Interviewer: How does a binder grip a surface where oily side chains sit among polar groups that need water or a hydrogen-bonding partner? That is the problem on stalk-specific protein B from Dictyostelium discoideum.

The target sequence is: SFPYQCGPYSCQFGQVCRIDNGVSNCIPINDCHEVSLSTKVVGTWVDGSRGNKRFTQYDITITNNLNTNIKQIYIATDYTLRLRDHSNNSIWNVNLLPNGILTLPSYQPSINAHASFTFGLIIEGTQPANLNVLSVSF

The starting nanobody is: EVQLVESGGGLVQPGGSLTLSCAASGSTSSILLMAWYRQAPGKKRELVAGILNFGYTQYADSVKGRFTISRDNAKNSVYLQMNSLRAEDTAVYYCAVVHEYDKEKVHWGQGTLVTVSS

Modelled complex:
């Protein structure tokens, strides 16, 4: 929910909680150049065993534009994350917390400077899910 | 291993209030998510409210404006203030914890019963 606490600040809708070596600030998402998300359609198909529903596979890439490691990133989801199911065959290489927040899996403790990290998901339909960076720390 | 001790459940009339508490002990370092879920008979367990270690909160639509989650990181405790209680809030309420270092594993408390009845 917005607003939410980010150190001494209260981040509003459209803002990101940016944590630079423990120093928090709420910045507009359009000013958060430290990290970028990109989405690529991998494929789409109709699944007869699931009521002839259409599914689309996406690769989601997190890119670290900094000269230092990203230590944590949290990404909000909403009702548009219409996962085929919650199995590792439908969402992988990312943790979906039980409250609907995406974050790096435990085996990926950071994203190295100028590196990228890609996870995958399969959702019903052809509309991409809304994914919004909530917080990034470095 | 983390241990979760829930308290504060009980019988309350419609329109009343309750505060649920959950204290974590044992493996309490790096607690990322503390949350409350509920399960009514014959229904799926559902998220009621959650709070991340930096203060981001989430609420189920059905409780928004009536319930408030808060967290005391020093005490490793999470609280749910439930106001304007309704019959449909009757359920077993469960505390849940997720650690930063093992984000795939959800730790559950034993549950505390909340009954809203006239």
């Amino acid at each position: 929910s917005f607003p939410y606490q980010c150190g001494p600040y209260s981040c509003q809708f459209g803002q990101v909680c940016r944590i630079d070596n423990g120093v928090s600030n709420c910045i507009p998402i359009n000013d958060c150049h430290e990290v970028s998300l990109s989405t690529k359609v991998v494929g789409t198909w109709v699944d007869g065993s699931r009521g002839n529903k259409r599914f689309t596979q996406y690769d989601i890439t997190i890119t670290n534009n900094l000269n230092t490691n990203i230590k944590q990133i949290y990404i909000a989801t909403d009702y548009t994350l219409r996962l085929r199911d919650h199995s590792n065959n439908s969402i992988w290489n990312v943790n979906l917390l039980p409250n609907g927040i995406l974050t790096l899996p435990s085996y990926q403790p950071s994203i190295n400077a100028h590196a990228s990290f890609t996870f995958g998901l399969i959702i019903e339909g052809t509309q991409p899910a809304n994914l919004n960076v909530l917080s990034v720390s470095f | 291993e983390v241990q979760l001790v829930e308290s504060g459940g009980g019988l309350v009339q419609p329109g009343g209030s309750l505060t649920l508490s959950c204290a974590a002990s044992g493996s309490t370092s790096s607690i990322l998510l503390m949350a409350w879920y509920r399960q009514a008979p014959g229904k799926k367990r559902e998220l009621v409210a959650g709070i991340l270690n930096f203060g981001y909160t989430q609420y189920a639509d059905s409780v928004k404006g009536r319930f408030t989650i808060s967290r005391d990181n020093a005490k490793n405790s999470v609280y749910l203030q439930m106001n304007s209680l309704r019959a449909e809030d009757t359920a077993v309420y469960y505390c849940a914890v997720v650690h930063e270092y093992d984000k795939e594993k959800v730790h559950w408390g034993q549950g505390t019963l909340v009954t809203v009845s006239s």

Designer: Numbering is sequential along each chain, with no antibody scheme. The binder's CDR1 loop lies against target Y74 and L97 to N99, CDR2 covers target Y4, I101 and L134, and CDR3 reaches target N95, P98 and S106. All structures and outcomes here are model predictions, untested by experiment.

Interviewer: True or false: relative to the starting design, L52Y is predicted to favor binding.

Designer: False; it would disfavor it. In CDR2, leucine touches target I101. Tyrosine adds target L97 and a hydrogen bond to N99, but binder L33 and L47 lose their packing, which may outweigh the gains.

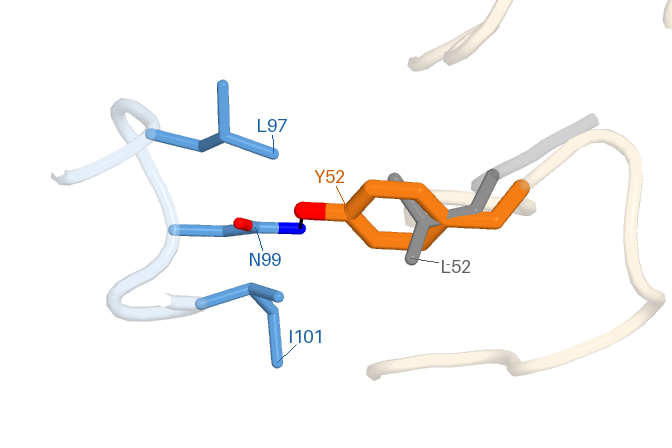
Binder replacement L52Y, old side chain gray and new orange, with target L97, N99 and I101 in blue. Only one of the repeated predictions is pictured each time, with dashes for its possible hydrogen bonds; a bond that most other predictions lack is treated as absent in the text.

Interviewer: Up, down or flat: how does V98E affect predicted binding?

Designer: Sharply down. This CDR3 valine rests on target P98, and glutamate yields no reliable complex. Burying a charge against proline's nonpolar ring is probably costly.

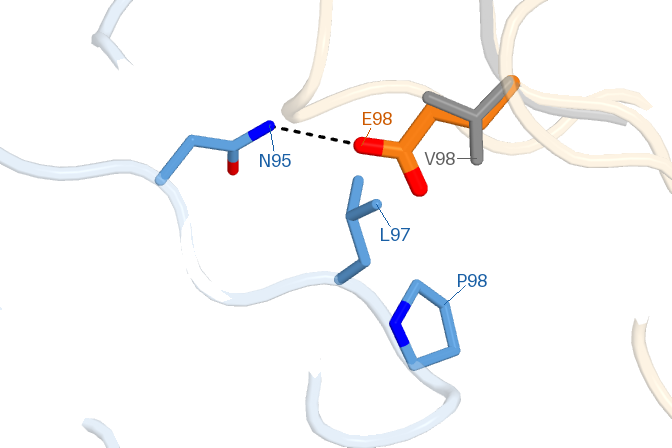
V98E beside target N95, L97 and P98.

Interviewer: Would L33F compromise the binder's hold?

Designer: Yes, severely, the model suggests. In CDR1, leucine fits against target P98 and N99. Phenylalanine leaves the docking uncertain, perhaps because its rigid ring cannot match that fit.

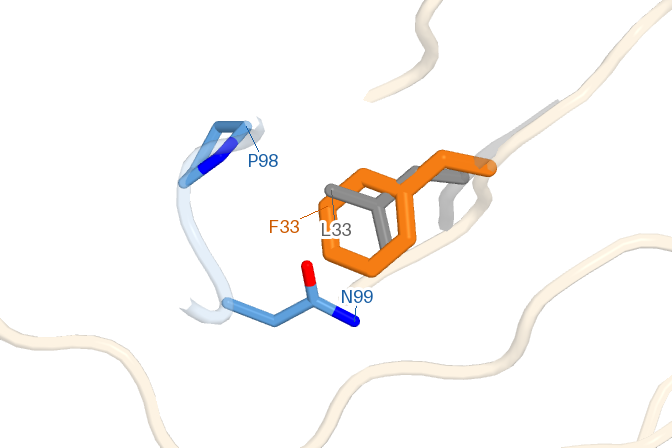
L33F beside target P98 and N99.

Interviewer: Is T57L/E100T/E104R neutral for binding?

Designer: No, it is predicted to be very detrimental. The original residues hydrogen-bond to target S1, Q72 and S106, respectively. No dependable structure emerges, and the three replacements cannot be judged separately.

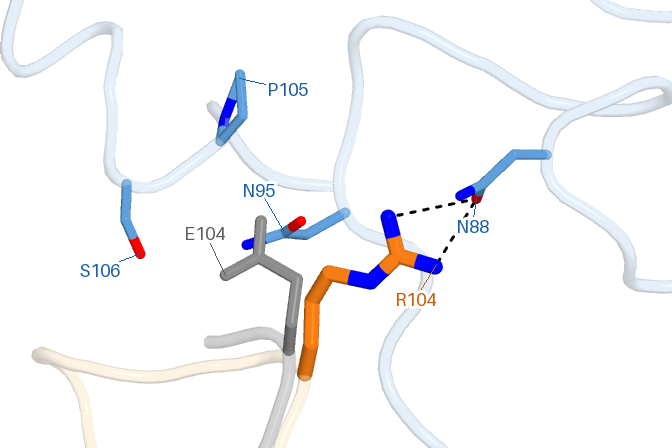
E104R with target N88, N95, P105 and S106.

Interviewer: Does K103M/V106E retain, exceed or fall short of the current lead's binding?

Designer: It is expected to fall short. In CDR3, methionine keeps lysine's packing against target N95 and T103, but the hydrogen bonds to target L104 and S106 disappear. Glutamate still touches target P98, bringing charge where valine is nonpolar. Either could hurt.

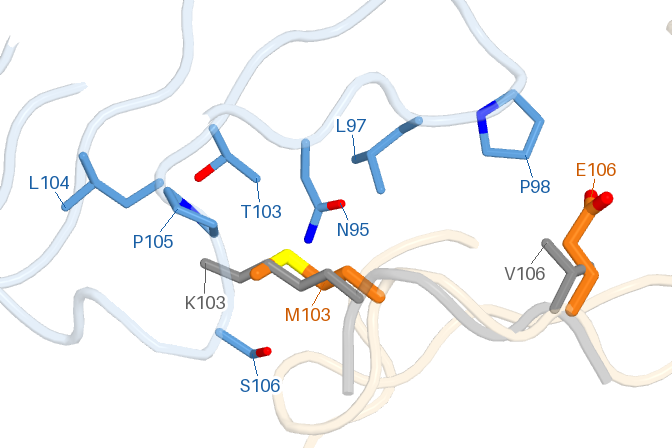
K103M/V106E with target N95, P98, T103, L104 and S106.

Interviewer: True or false: L33Q would favor binding.

Designer: False; modelled binding is much weaker. Glutamine puts a polar amide where leucine meets target P98 and N99, and the binder finds no convincing placement. Similar size is apparently not enough.

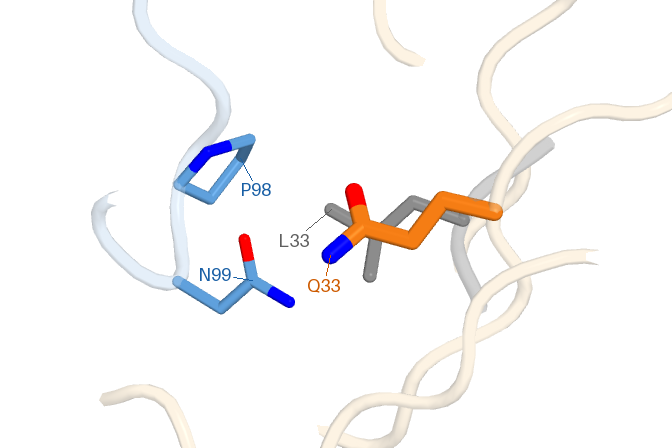
L33Q beside target P98 and N99.

Interviewer: Up, down or flat for Q58N/K103E?

Designer: Far up in predicted binding, making this the current lead. In CDR2, the shorter asparagine keeps a hydrogen bond to target N99 but loses I101. Binder position 103 trades bonds to target L104 and S106 for bonds to Y74 and T103, plus one from its backbone to N95. Glutamate may suit those two hydroxyl donors, though neither replacement appears alone.

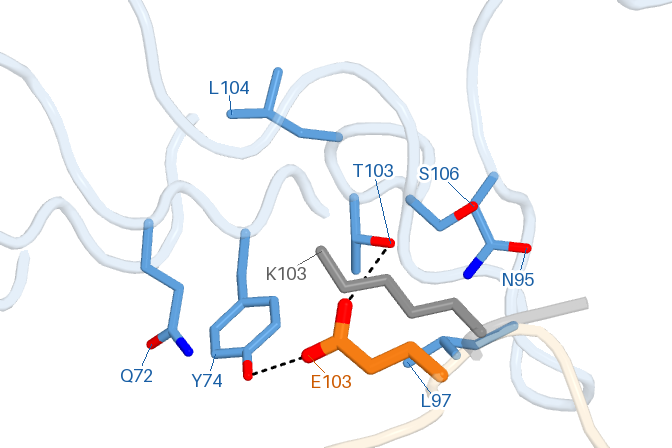
K103E with target Y74, N95, T103, L104 and S106.

Interviewer: Would L33Y/E103Q compromise the hold?

Designer: Yes, the predicted loss is large. Tyrosine adds bulk beside target P98 and N99, while glutamine removes the charge facing target Y74 and T103. Without a trustworthy complex, their shares are unclear.

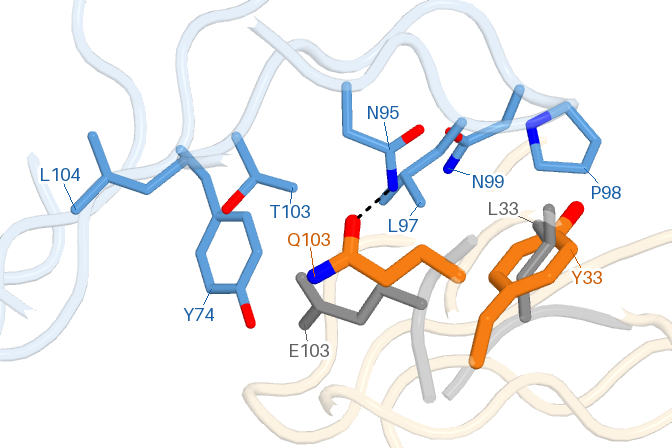
L33Y/E103Q with target Y74, P98, N99 and T103.

Interviewer: Is L32I/G55Y/Y56Q a neutral change?

Designer: No, it is computed to be very harmful. In the current lead, L32 touches target Y74, G55 grazes target P3 and Y4, and Y56 covers target S1, Y4, I101 and L134. The variant cannot be placed reliably; losing that aromatic cover is one possible cause.

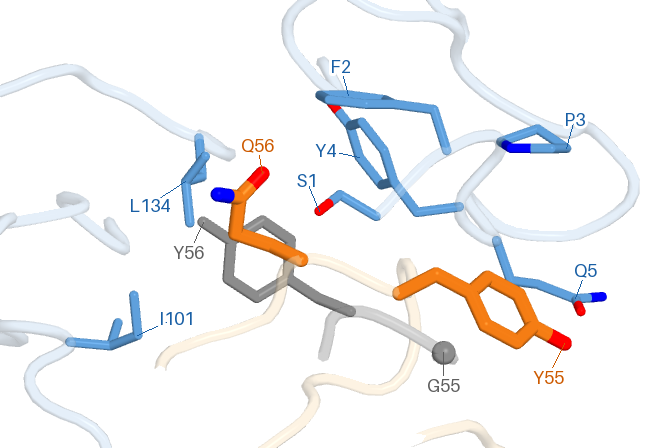
G55Y/Y56Q with target S1, P3, Y4, I101 and L134.

Interviewer: Does F54D/Y56S/N58Q match, exceed or fall short of the current lead?

Designer: It falls far short in predicted binding, with no clear docking. Binder position 58, beside target N99, reverts to glutamine, and two rings covering target Y4, Y74, I101 and L134 disappear. Small polar groups probably cannot replace that packing.

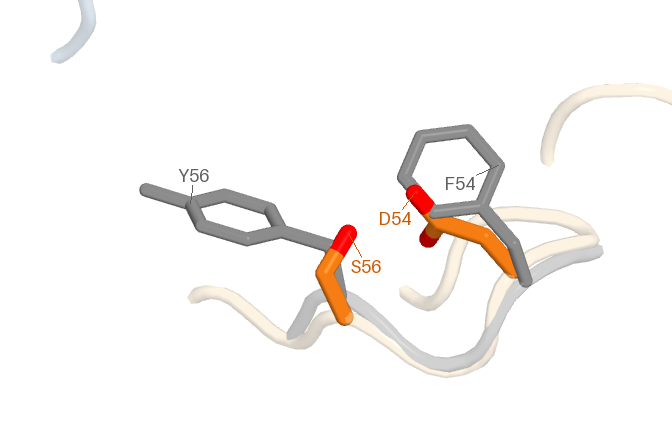
F54D/Y56S, with the previous binder overlaid on the new pose.

Interviewer: True or false: G55W/E103N would favor binding.

Designer: False; predicted binding drops steeply. Unlike glycine, tryptophan lies along target Q5 to G7 and hydrogen-bonds to Q5, but binder L52 and F54 lose some packing. Asparagine bonds to target N95 and L104, giving up glutamate's partners Y74 and T103. New contacts need not repay those displaced.

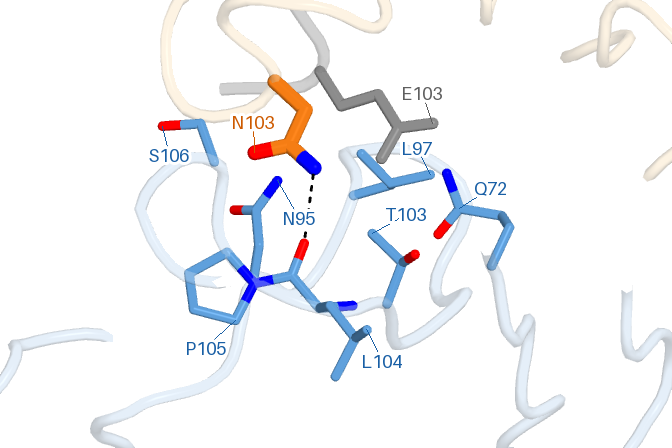
E103N with target N95, T103 and L104.

Interviewer: Which way does N53D/Y101D/K105E move binding?

Designer: Up, by prediction, and it becomes the current lead. Binder position 53, previously without a steady partner, now hydrogen-bonds to target Q72 and Y74, whose amide and hydroxyl can donate to a carboxylate. Binder E103 also gains a bond to target S106. In CDR3, D101 only brushes target S106 and E105 has no lasting contact, so D53 is the plausible contributor, although this trial does not isolate it.

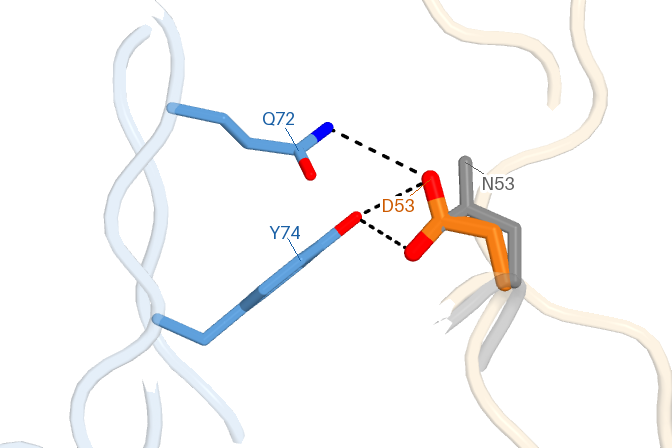
N53D with target Q72 and Y74, the previous binder overlaid on the new pose.

Interviewer: Would L33H loosen the hold?

Designer: Yes, greatly, in the model. Histidine still touches target P98 and N99, and binder D53 merely loses its packing against target Y74. The contacts do not explain so large a drop.

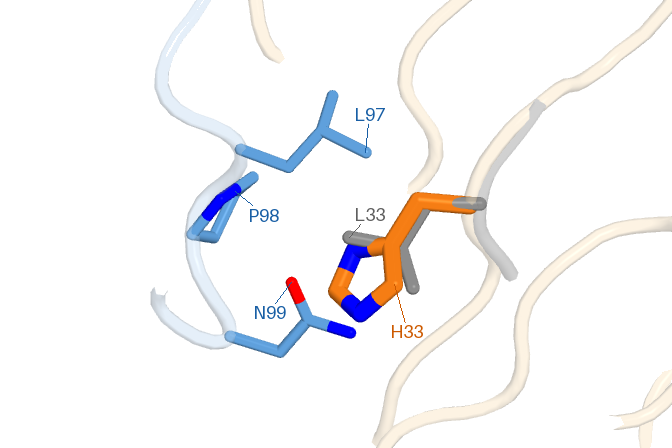
L33H beside target L97, P98 and N99.

Interviewer: Is D53S neutral?

Designer: No, it is predicted to be detrimental. Serine loses the hydrogen bonds to target Q72 and Y74, and the binder shifts, drawing its F54 off target C17 and S135. This single replacement supports a role for aspartate's reach or charge.

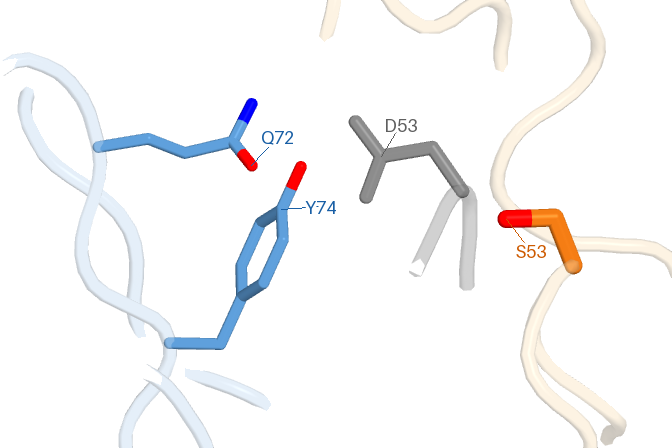
D53S beside target Q72 and Y74.

Interviewer: Does V106I retain, exceed or fall short of the current lead's binding?

Designer: It exceeds it in the prediction and is carried forward. This CDR3 valine hardly reaches target P98, whereas isoleucine sits against it. The extra carbon probably closes a small nonpolar gap.

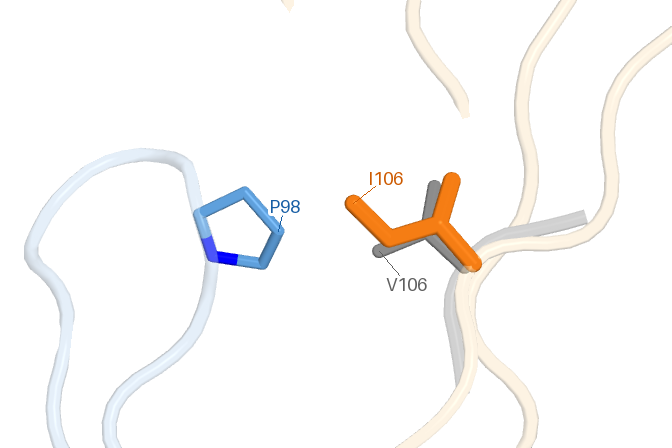
V106I beside target P98.

Interviewer: True or false: L32S/L33Q/Y59S would favor binding.

Designer: False; expected binding is much poorer, with no credible complex. Binder L32 and Y59 only skim the target, but L33 packs against target P98 and N99. L33Q is damaging alone in an earlier trial and may be so here.

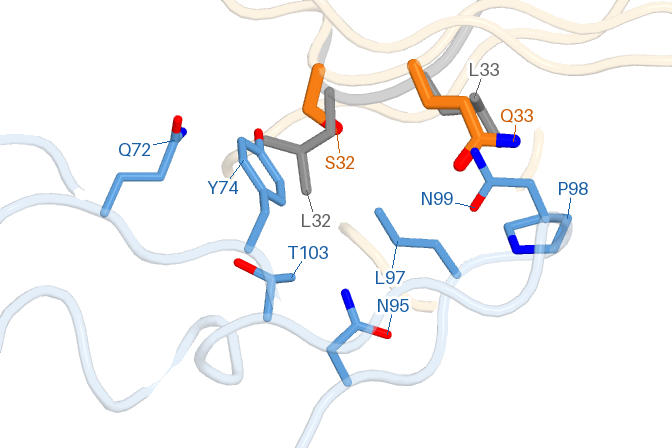
L32S/L33Q with target Y74, L97, P98 and N99.

Interviewer: Up, down or flat for D53W/E104H?

Designer: Far down, as computed. Tryptophan keeps hydrogen bonds to target Q72 and Y74 and adds I19, while histidine loses a marginal contact with target N88. Binder L52 comes off target Y74, and binder E103 loses its bond to target S106. Added bulk or lost negative charge could be responsible.

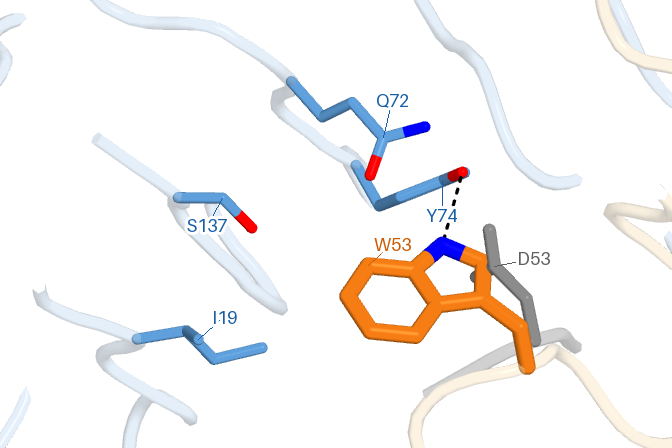
D53W with target I19, Q72, Y74 and S137.

Interviewer: Would D53L/F54D compromise the hold?

Designer: Yes, heavily, according to the model, which gives no reliable arrangement. Leucine cannot make aspartate's hydrogen bonds to target Q72 and Y74, and F54D substitutes a charge for a ring lying among target Y4, C17, Y74 and L134. Both seem mismatched to their surroundings.

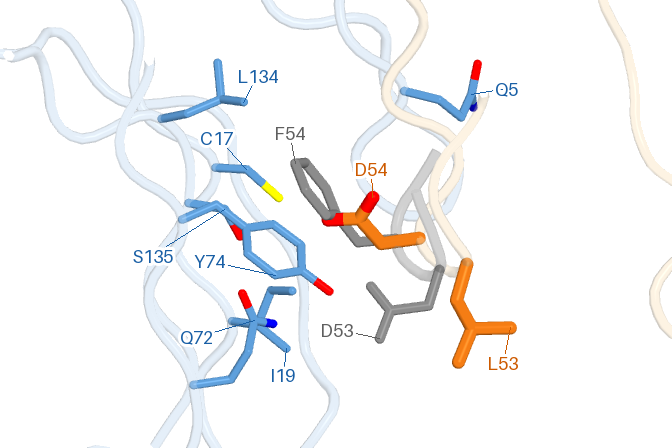
D53L/F54D with target C17, Q72, Y74, L134 and S135.

Interviewer: Which design comes out best overall?

Designer: The one carrying N53D/Q58N/Y101D/K103E/K105E/V106I, with a confidently modelled interface and far better predicted binding than the start.

Its sequence is: EVQLVESGGGLVQPGGSLTLSCAASGSTSSILLMAWYRQAPGKKRELVAGILDFGYTNYADSVKGRFTISRDNAKNSVYLQMNSLRAEDTAVYYCAVVHEDDEEEIHWGQGTLVTVSS

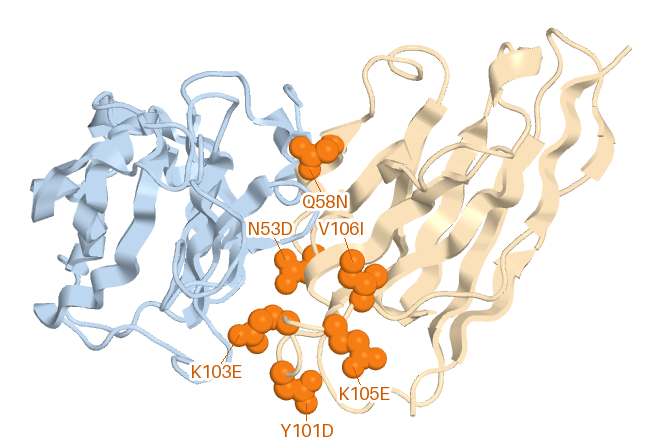
The whole final complex, target pale blue and binder pale orange, with side chains that differ from the start as orange spheres.

Interviewer: What does this target want from a binder?

Designer: The predictions favor aliphatic side chains around target P98, supplied by binder L33, V98 and I106. They favor binder L52 beside target I101, and aromatic F54 and Y56 over target Y4 and L134, though the evidence for those rings comes only from combined replacements. For polar contacts, they favor binder D53 facing target Q72 and Y74 and, as a pair, binder N58 at target N99 with binder E103 near target N95 and S106.

On the binder, they argue against aromatic or polar replacements at 33, glutamate at 98, tyrosine at 52 and stripping the CDR2 rings. Less certainly, bulky residues at 53 and 55 are best avoided, even when they add contacts.